# A two-helix minibinder against a bacterial HEPN domain protein

The target was a bacterial Apea-like HEPN domain-containing protein, or possibly one domain of it. Its site was largely helical and hydrophobic, edged by loops and charged side chains.

Target sequence: MSHHPLLVNKIGGLMAGAHYDGIAGVMRLIEAGKEPDTFAVEVVTYHAVIESEIEAVISELVPRPEGLFTTSPRMSFGHKIHLLKALWAGAPDQADKLCAVLRRFQEVRNAVAHPDPKQIKGCVAGLTHAYREIDPTIGDEADILEVAQGICLFLQDGSNVTELKALFDGLGQLVNSGIPKVISGKDK

The starting design was a 66-residue minibinder with two helices: DDDDEVDEAIEEVIELIELLLRFLRIEPRKYGNPDEYEEMEERLQPILDNVEEEMAAFRRRRRRRR

Co-folded model of the target and the binder:
């Protein structure tokens, strides 16, 4: 655990105050990636975070989200993908590509439950290929964590440029003042 | 020890800023306004550069003490 978890938590609070609560999933993935477990446990963990972020996005887009994901019968991951696509406010081709990526992630999760190393490797390659169609910044050898992070980032609504600029100005001030405090007692 | 905790805290901040820069590279594909997001990258990149420089200096001092 970080000596100064307050700095990272302050950044999270800043984002929530600017209504970017949906980046919370990315912050959870940062923590999960610090002490990696087996590949199967990682995949299950990242799939759960992605599912939670999908639920958050859907909840922002529907008029009565209360109880939607907590009452019986529970919606499957596949049902959530269908609903996300129907509610997507961005470009329709991007929704189709995102849904393909999400289905590929589910295939990797299913593959680790029925372990066949060759099948798992094929599923991961298929996931990475599909993901690069929505995010060409990812490297050829990106791992499952990088893909999961990118999915969560892609899910965020970054359309309000004015709020983003204000957020990043505040972030700069918070980090520039906070890093010296974290280092305090050490000469540069 | 305290040095390990400081190192870890700074690394967490670096990782978060790198993710936010990645976010800014993804968003233009969704909305078709690349210039605005590029401007925000230009605001964030110096912050990352400064934190990375602080980390490097911290690690050099730590090695000298150990």
């Amino acid at each position: 655990m970080s000596h100064h978890p307050l700095l990272v938590n302050k950044i999270g609070g800043l984002m929530a105050g600017a209504h970017y609560d949906g980046i919370a999933g990315v912050m959870r993935l940062i923590e999960a990636g610090k002490e990696p477990d087996t590949f199967a446990v990682e995949v299950v963990t990242y799939h759960a975070v992605i599912e939670s972020e999908i639920e958050a996005v859907i909840s922002e887009l529907v008029p009565r989200p209360e109880g939607l994901f907590t009452t019986s019968p529970r919606m499957s991951f596949g049902h959530k993908i269908h609903l996300l696509k129907a509610l997507w406010a961005g470009a329709p081709d991007q929704a189709d590509k995102l849904c393909a990526v999400l289905r590929r992630f589910q295939e990797v999760r299913n593959a680790v439950a029925h372990p066949d190393p060759k099948q798992i490797k094929g599923c991961v390659a298929g996931l990475t290929h599909a993901y690069r169609e929505i995010d060409p910044t990812i490297g050829d050898e990106a791992d499952i964590l990088e893909v999961a992070q990118g999915i969560c980032l892609f899910l965020q609504d970054g359309s309000n440029v004015t709020e983003l600029k204000a957020l990043f100005d505040g972030l700069g001030q918070l980090v520039n003042s906070g890093i010296p405090k974290v280092i305090s007692g050490k000469d540069k | 020890d305290d040095d390990d905790e400081v190192d870890e805290a700074i690394e967490e901040v670096i990782e978060l800023i790198e993710l936010l820069l990645r976010f800014l590279r993804i968003e233009p594909r969704k909305y078709g306004n690349p210039d605005e997001y590029e401007e925000m990258e230009e605001r964030l990149q110096p912050i990352l550069d400064n934190v990375e420089e602080e980390m490097a200096a911290f690690r050099r001092r730590r090695r000298r003490r150990r």

All structures and binding outcomes here came from computation, and none was measured. Each mutant was compared with the parent sequence, meaning the best design up to that point.

## The margins of helix 1

R25→Y made a far poorer predicted binder. Binder R25 had no consistent contact with the target, yet the tyrosine mutant could not be placed on it reliably. The contacts did not explain this, though arginine may have mattered to the binder's own structure.

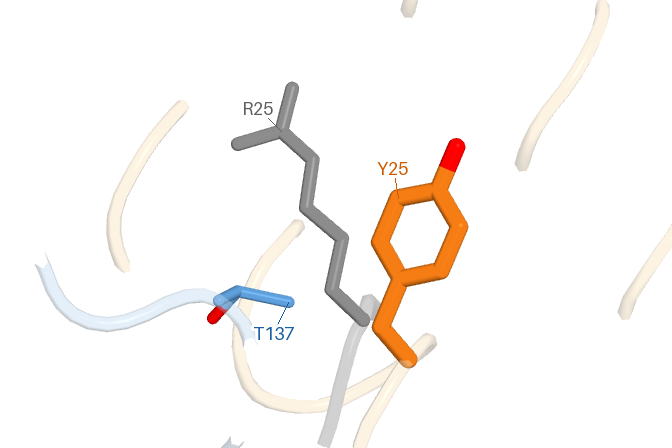
R25→Y near target T137, with the old side chain in gray, the new one in orange and target residues in blue. Here and below, any dashes link polar atoms that lie close in one sampled model; the text goes by what most predictions agree on, which may be fewer bonds.

E5→H was expected to reduce affinity. The glutamate had only grazed target S2 and H3, whereas histidine lay against M1 and H4, with a backbone hydrogen bond to H4. However, binder V6 lost target I183 and binder V13 lost V175, suggesting that the new contacts came at the expense of hydrophobic packing.

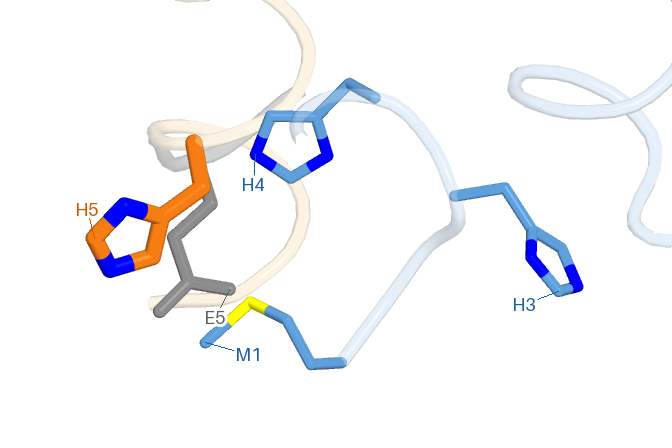
E5→H with target M1, H3 and H4.

## Helix 2 and the target's 175–183 stretch

E54→Q was expected to enhance affinity, and this mutant became the parent sequence. Glutamate had rested against target I179, while glutamine hydrogen-bonded to the backbone of V175 and I179. An amide can donate hydrogen bonds to backbone carbonyls, which a charged carboxylate cannot, and this probably accounted for the gain. Packing on helix 1 also shifted, bringing binder V6, A9 and I10 against target P180, I183 and I179, respectively.

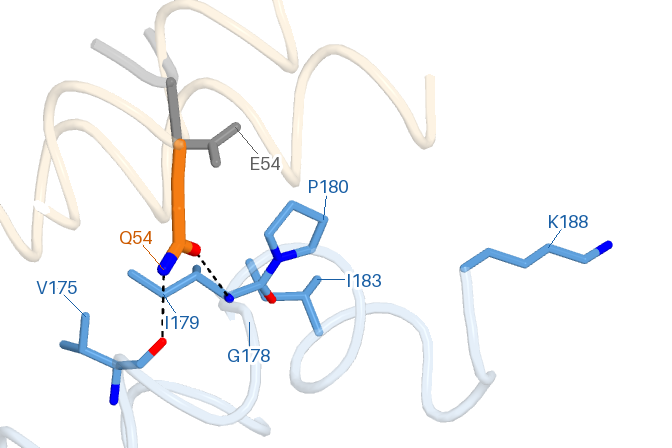
E54→Q with target V175, G178, I179, P180, I183 and K188.

N50→Q + Q54→M gave a poorer predicted binder. Like asparagine, binder Q50 touched target V175 and hydrogen-bonded to N176. M54 lay against V175, I179 and P180 but gave up the backbone hydrogen bonds. Their loss was a plausible cause, although the two replacements were not tested separately.

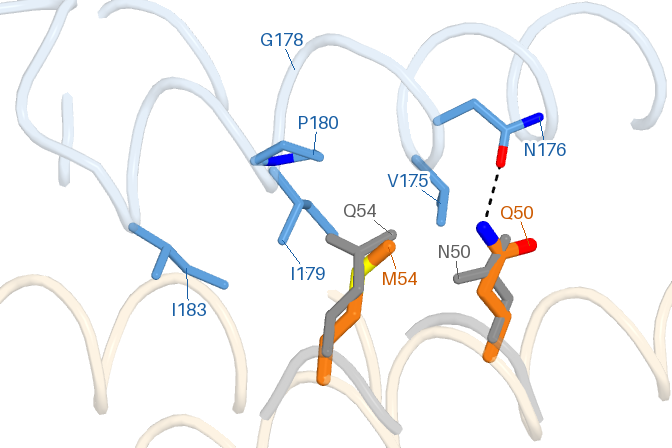
N50→Q + Q54→M with target V175, N176, G178, I179, P180 and I183.

With Q54→P, predicted affinity fell sharply. Proline lost the glutamine's hydrogen bonds and made no lasting contact of its own. Binder V6 and A9 also left target I183, and distant E27 lost its bond to the G158 backbone. Proline lacks the backbone NH that a helix needs, so it may have disturbed helix 2.

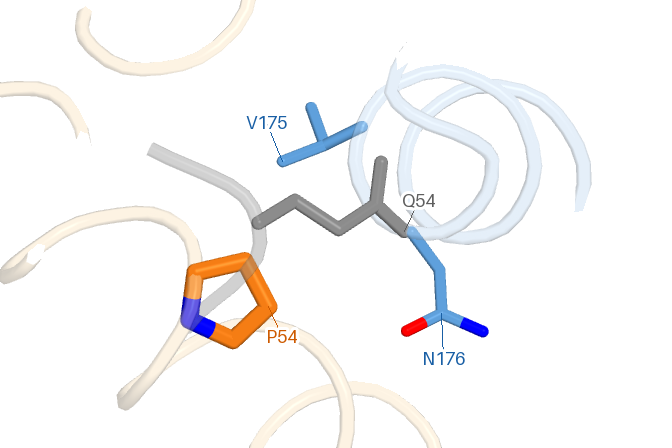
Q54→P with target V175 and N176, the old binder superimposed on the new pose.

## The target's loop around G158

Y37→R was expected to reduce affinity greatly, and no trustworthy pose emerged. Binder Y37 had hydrogen-bonded to the backbone of target G158. Arginine can also donate hydrogen bonds, but a flexible, charged chain was presumably a poor substitute for a hydroxyl held on a rigid ring.

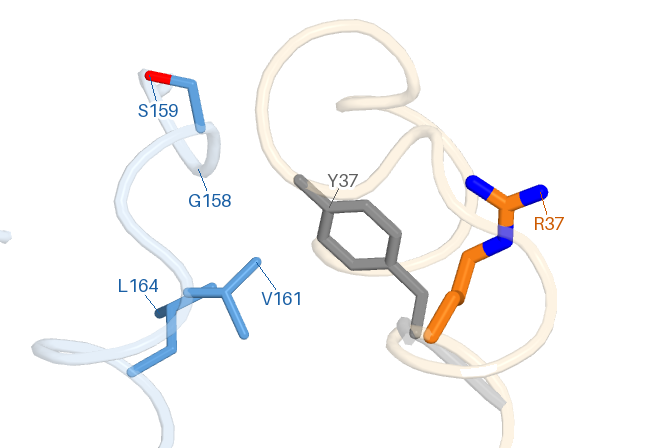
Y37→R superimposed on the earlier design's pose, with target G158, S159, V161 and L164.

## The hydrophobic face

V13→F left predicted affinity about the same, and the parent sequence was kept. Valine had touched target L7, while the ring reached I11, L171, L174, V175 and I179. Meanwhile binder V6 lost target I183 and binder L19 lost I30, so the added packing may have been offset elsewhere.

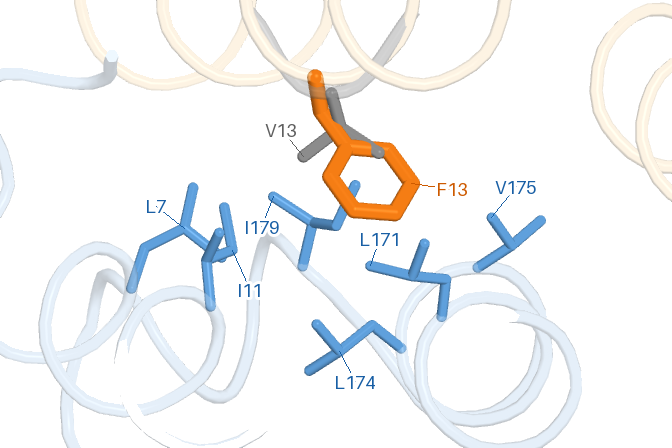
V13→F with target L7, I11, L171, L174, V175 and I179.

L19→I produced a better predicted binder and was carried forward. Isoleucine kept the leucine's contacts with target V26 and I30 and added L153. The two side chains are equal in size and both nonpolar, so branching closer to the backbone apparently suited the shape of this patch.

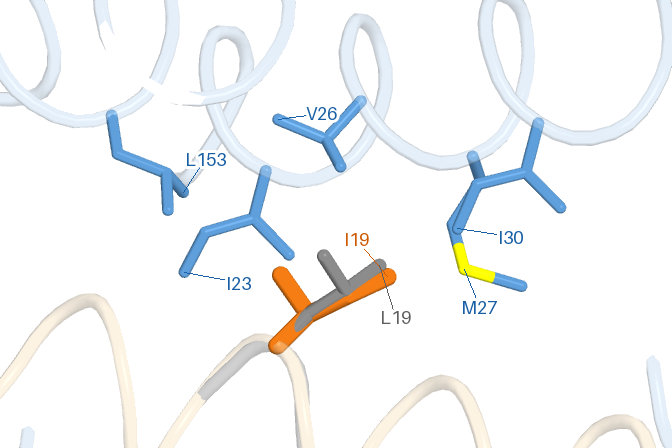
L19→I with target I23, V26, M27, I30 and L153.

For L44→K, the expected reduction in affinity was large. Binder L44 had sat against target F168, and the lysine mutant had no dependable pose. The likely problem was placing a charge, which needs water or a partner, into a hydrophobic contact.

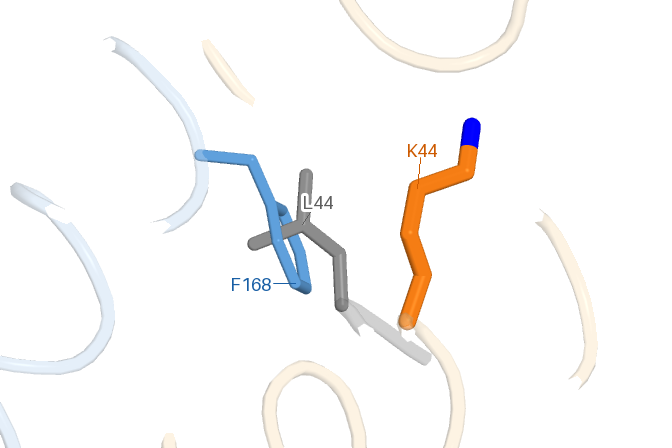
L44→K with target F168.

I10→V was a poorer predicted binder. Both side chains touched target I179, and binder F23 even gained a contact with target Y20, so the contacts offered no clear explanation. Valine, being one carbon smaller, may have filled the space less snugly.

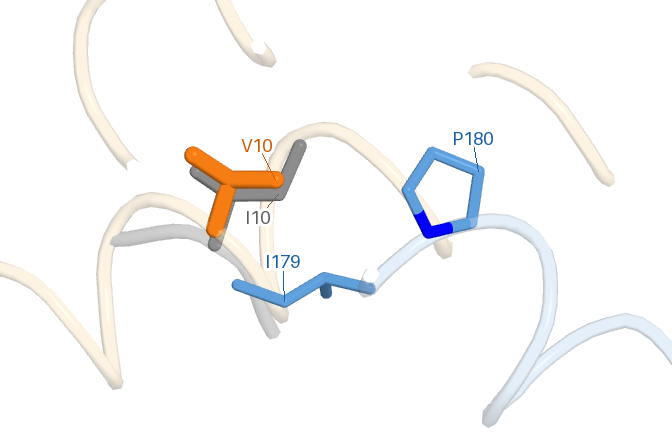
I10→V with target I179 and P180.

## The rim of the site

E5→I made no appreciable difference to predicted affinity and was not retained. In this parent sequence the glutamate lay against target H4, whereas the mutant had a backbone hydrogen bond to that residue. A hydrophobic side chain seemed to offer little at this edge.

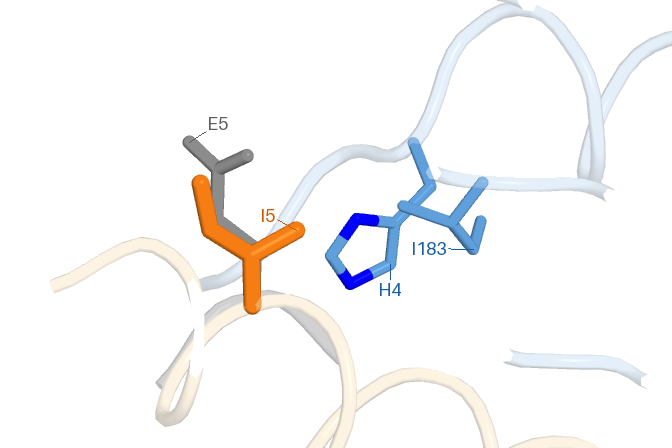
E5→I with target H4 and I183.

R29→I + I47→L was expected to enhance affinity, and both replacements entered the parent sequence. Binder R29 had touched target I134 and P136 and hydrogen-bonded to the E133 and I134 backbone, but it also sat near the like charge of K97. Isoleucine removed that pairing and rested on D135. At binder position 47, leucine kept target G172 but lost V175.

Binder K30 gained a hydrogen bond to the target's L153 backbone, while I19 lost L153 and R22 lost its hydrogen bond to Y131 and salt bridge to D135. Relief of charge repulsion may have outweighed these losses, but neither replacement could be credited alone.

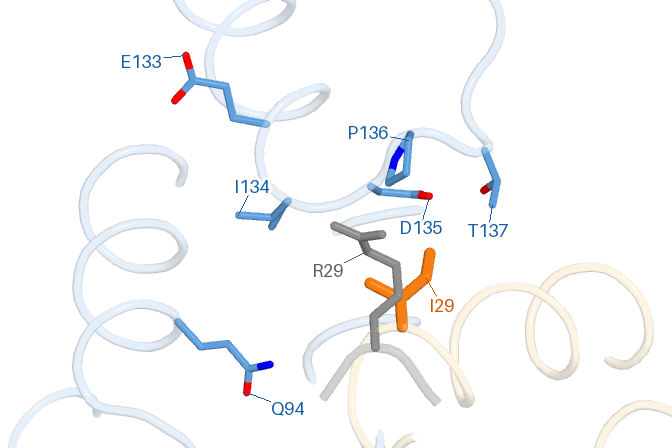
R29→I with target Q94, E133, I134, D135, P136 and T137.

E5→L was about as good a predicted binder as the parent sequence, which stayed in place. Leucine still lay against target H4 but lacked the hydrogen bond that glutamate now made there, suggesting that this bond contributed little.

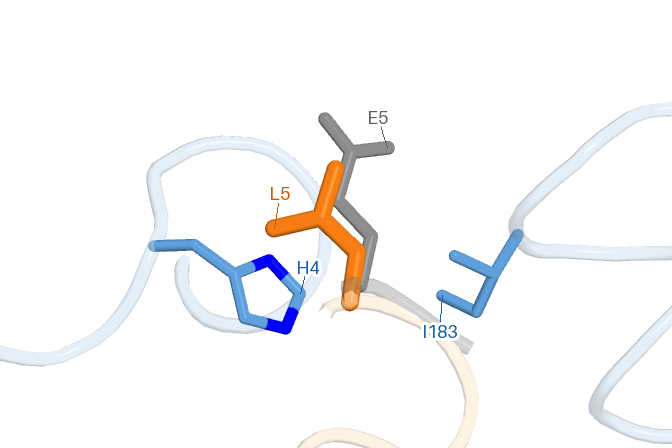
E5→L with target H4 and I183.

## The packing face of helix 1

A9→V + L20→G was expected to reduce affinity. Binder V9 added target I179 to the alanine's contact with I183. L20 had nestled against target I23, L167 and F168, whereas glycine only brushed F168. Binder R22 recovered its bonds to Y131 and D135, but I10 lost target P180 and F23 lost target I23. Glycine, which leaves a cavity and destabilizes helices, was the likelier cause, though the pairing left this unproven.

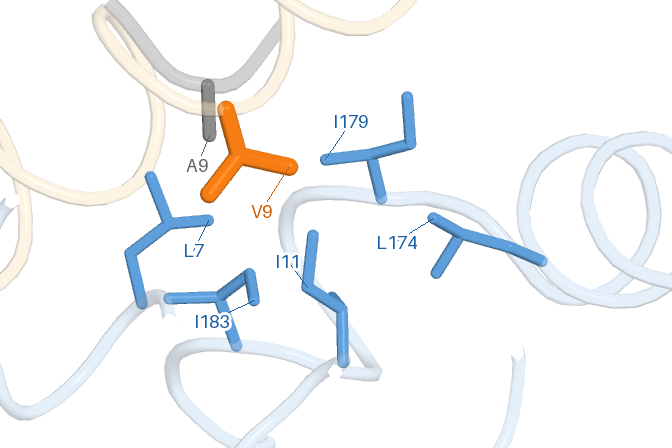
A9→V with target L7, I11, L174, I179 and I183.

Predicted affinity was essentially unchanged by I26→L, which was not adopted. Leucine kept target D135 and L153 but lost F154, while binder I29 gained a backbone hydrogen bond to Q94 and E5 lost its bond to H4. This position appeared to tolerate either isomer.

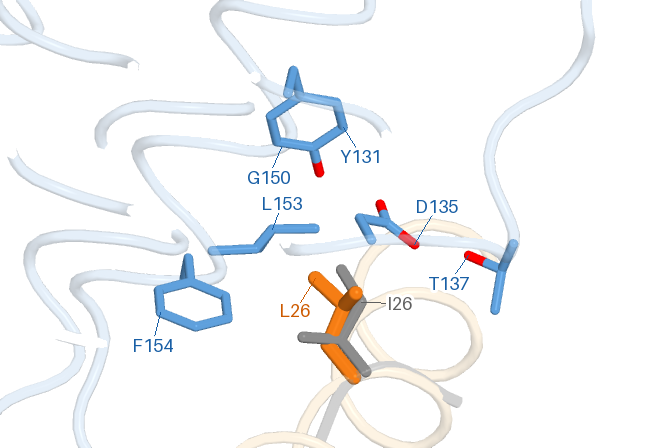
I26→L with target Y131, D135, T137, G150, L153 and F154.

## The whole interface

The best design carried L19→I + R29→I + I47→L + E54→Q. It was a far better predicted binder than the starting design, with a confidently modelled interface.

Final sequence: DDDDEVDEAIEEVIELIEILLRFLRIEPIKYGNPDEYEEMEERLQPLLDNVEEQMAAFRRRRRRRR

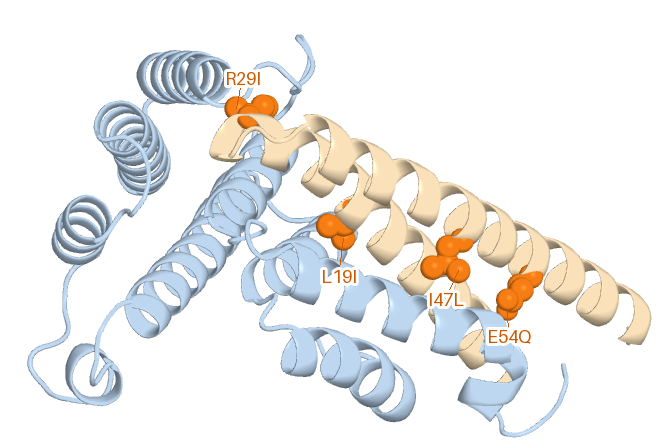
The final complex, with the target in pale blue, the binder in pale orange and side chains that differ from the start as orange spheres.

The predictions favored a well-filled hydrophobic center. Binder L20 and L44 met target F168, as did the untested F23's neighbors L24 and M40. Isoleucine was preferred to leucine at binder position 19, against target V26 and I30, and to valine at position 10, against I179. Extra bulk at position 13 brought no advantage, and either leucine or isoleucine served at 26.

Around that center, the predictions favored polar groups able to bond with the target's backbone, particularly binder Q54 with V175 and I179, and Y37 with G158. They favored I29 and L47 as a pair, possibly because this removed a positive charge near target K97. Position 5 accepted glutamate, isoleucine or leucine. The choices to avoid were lysine at 44, proline at 54, arginine at 37, histidine at 5, probably glycine at 20, and tyrosine at 25, even though the original arginine there made no steady contact with the target.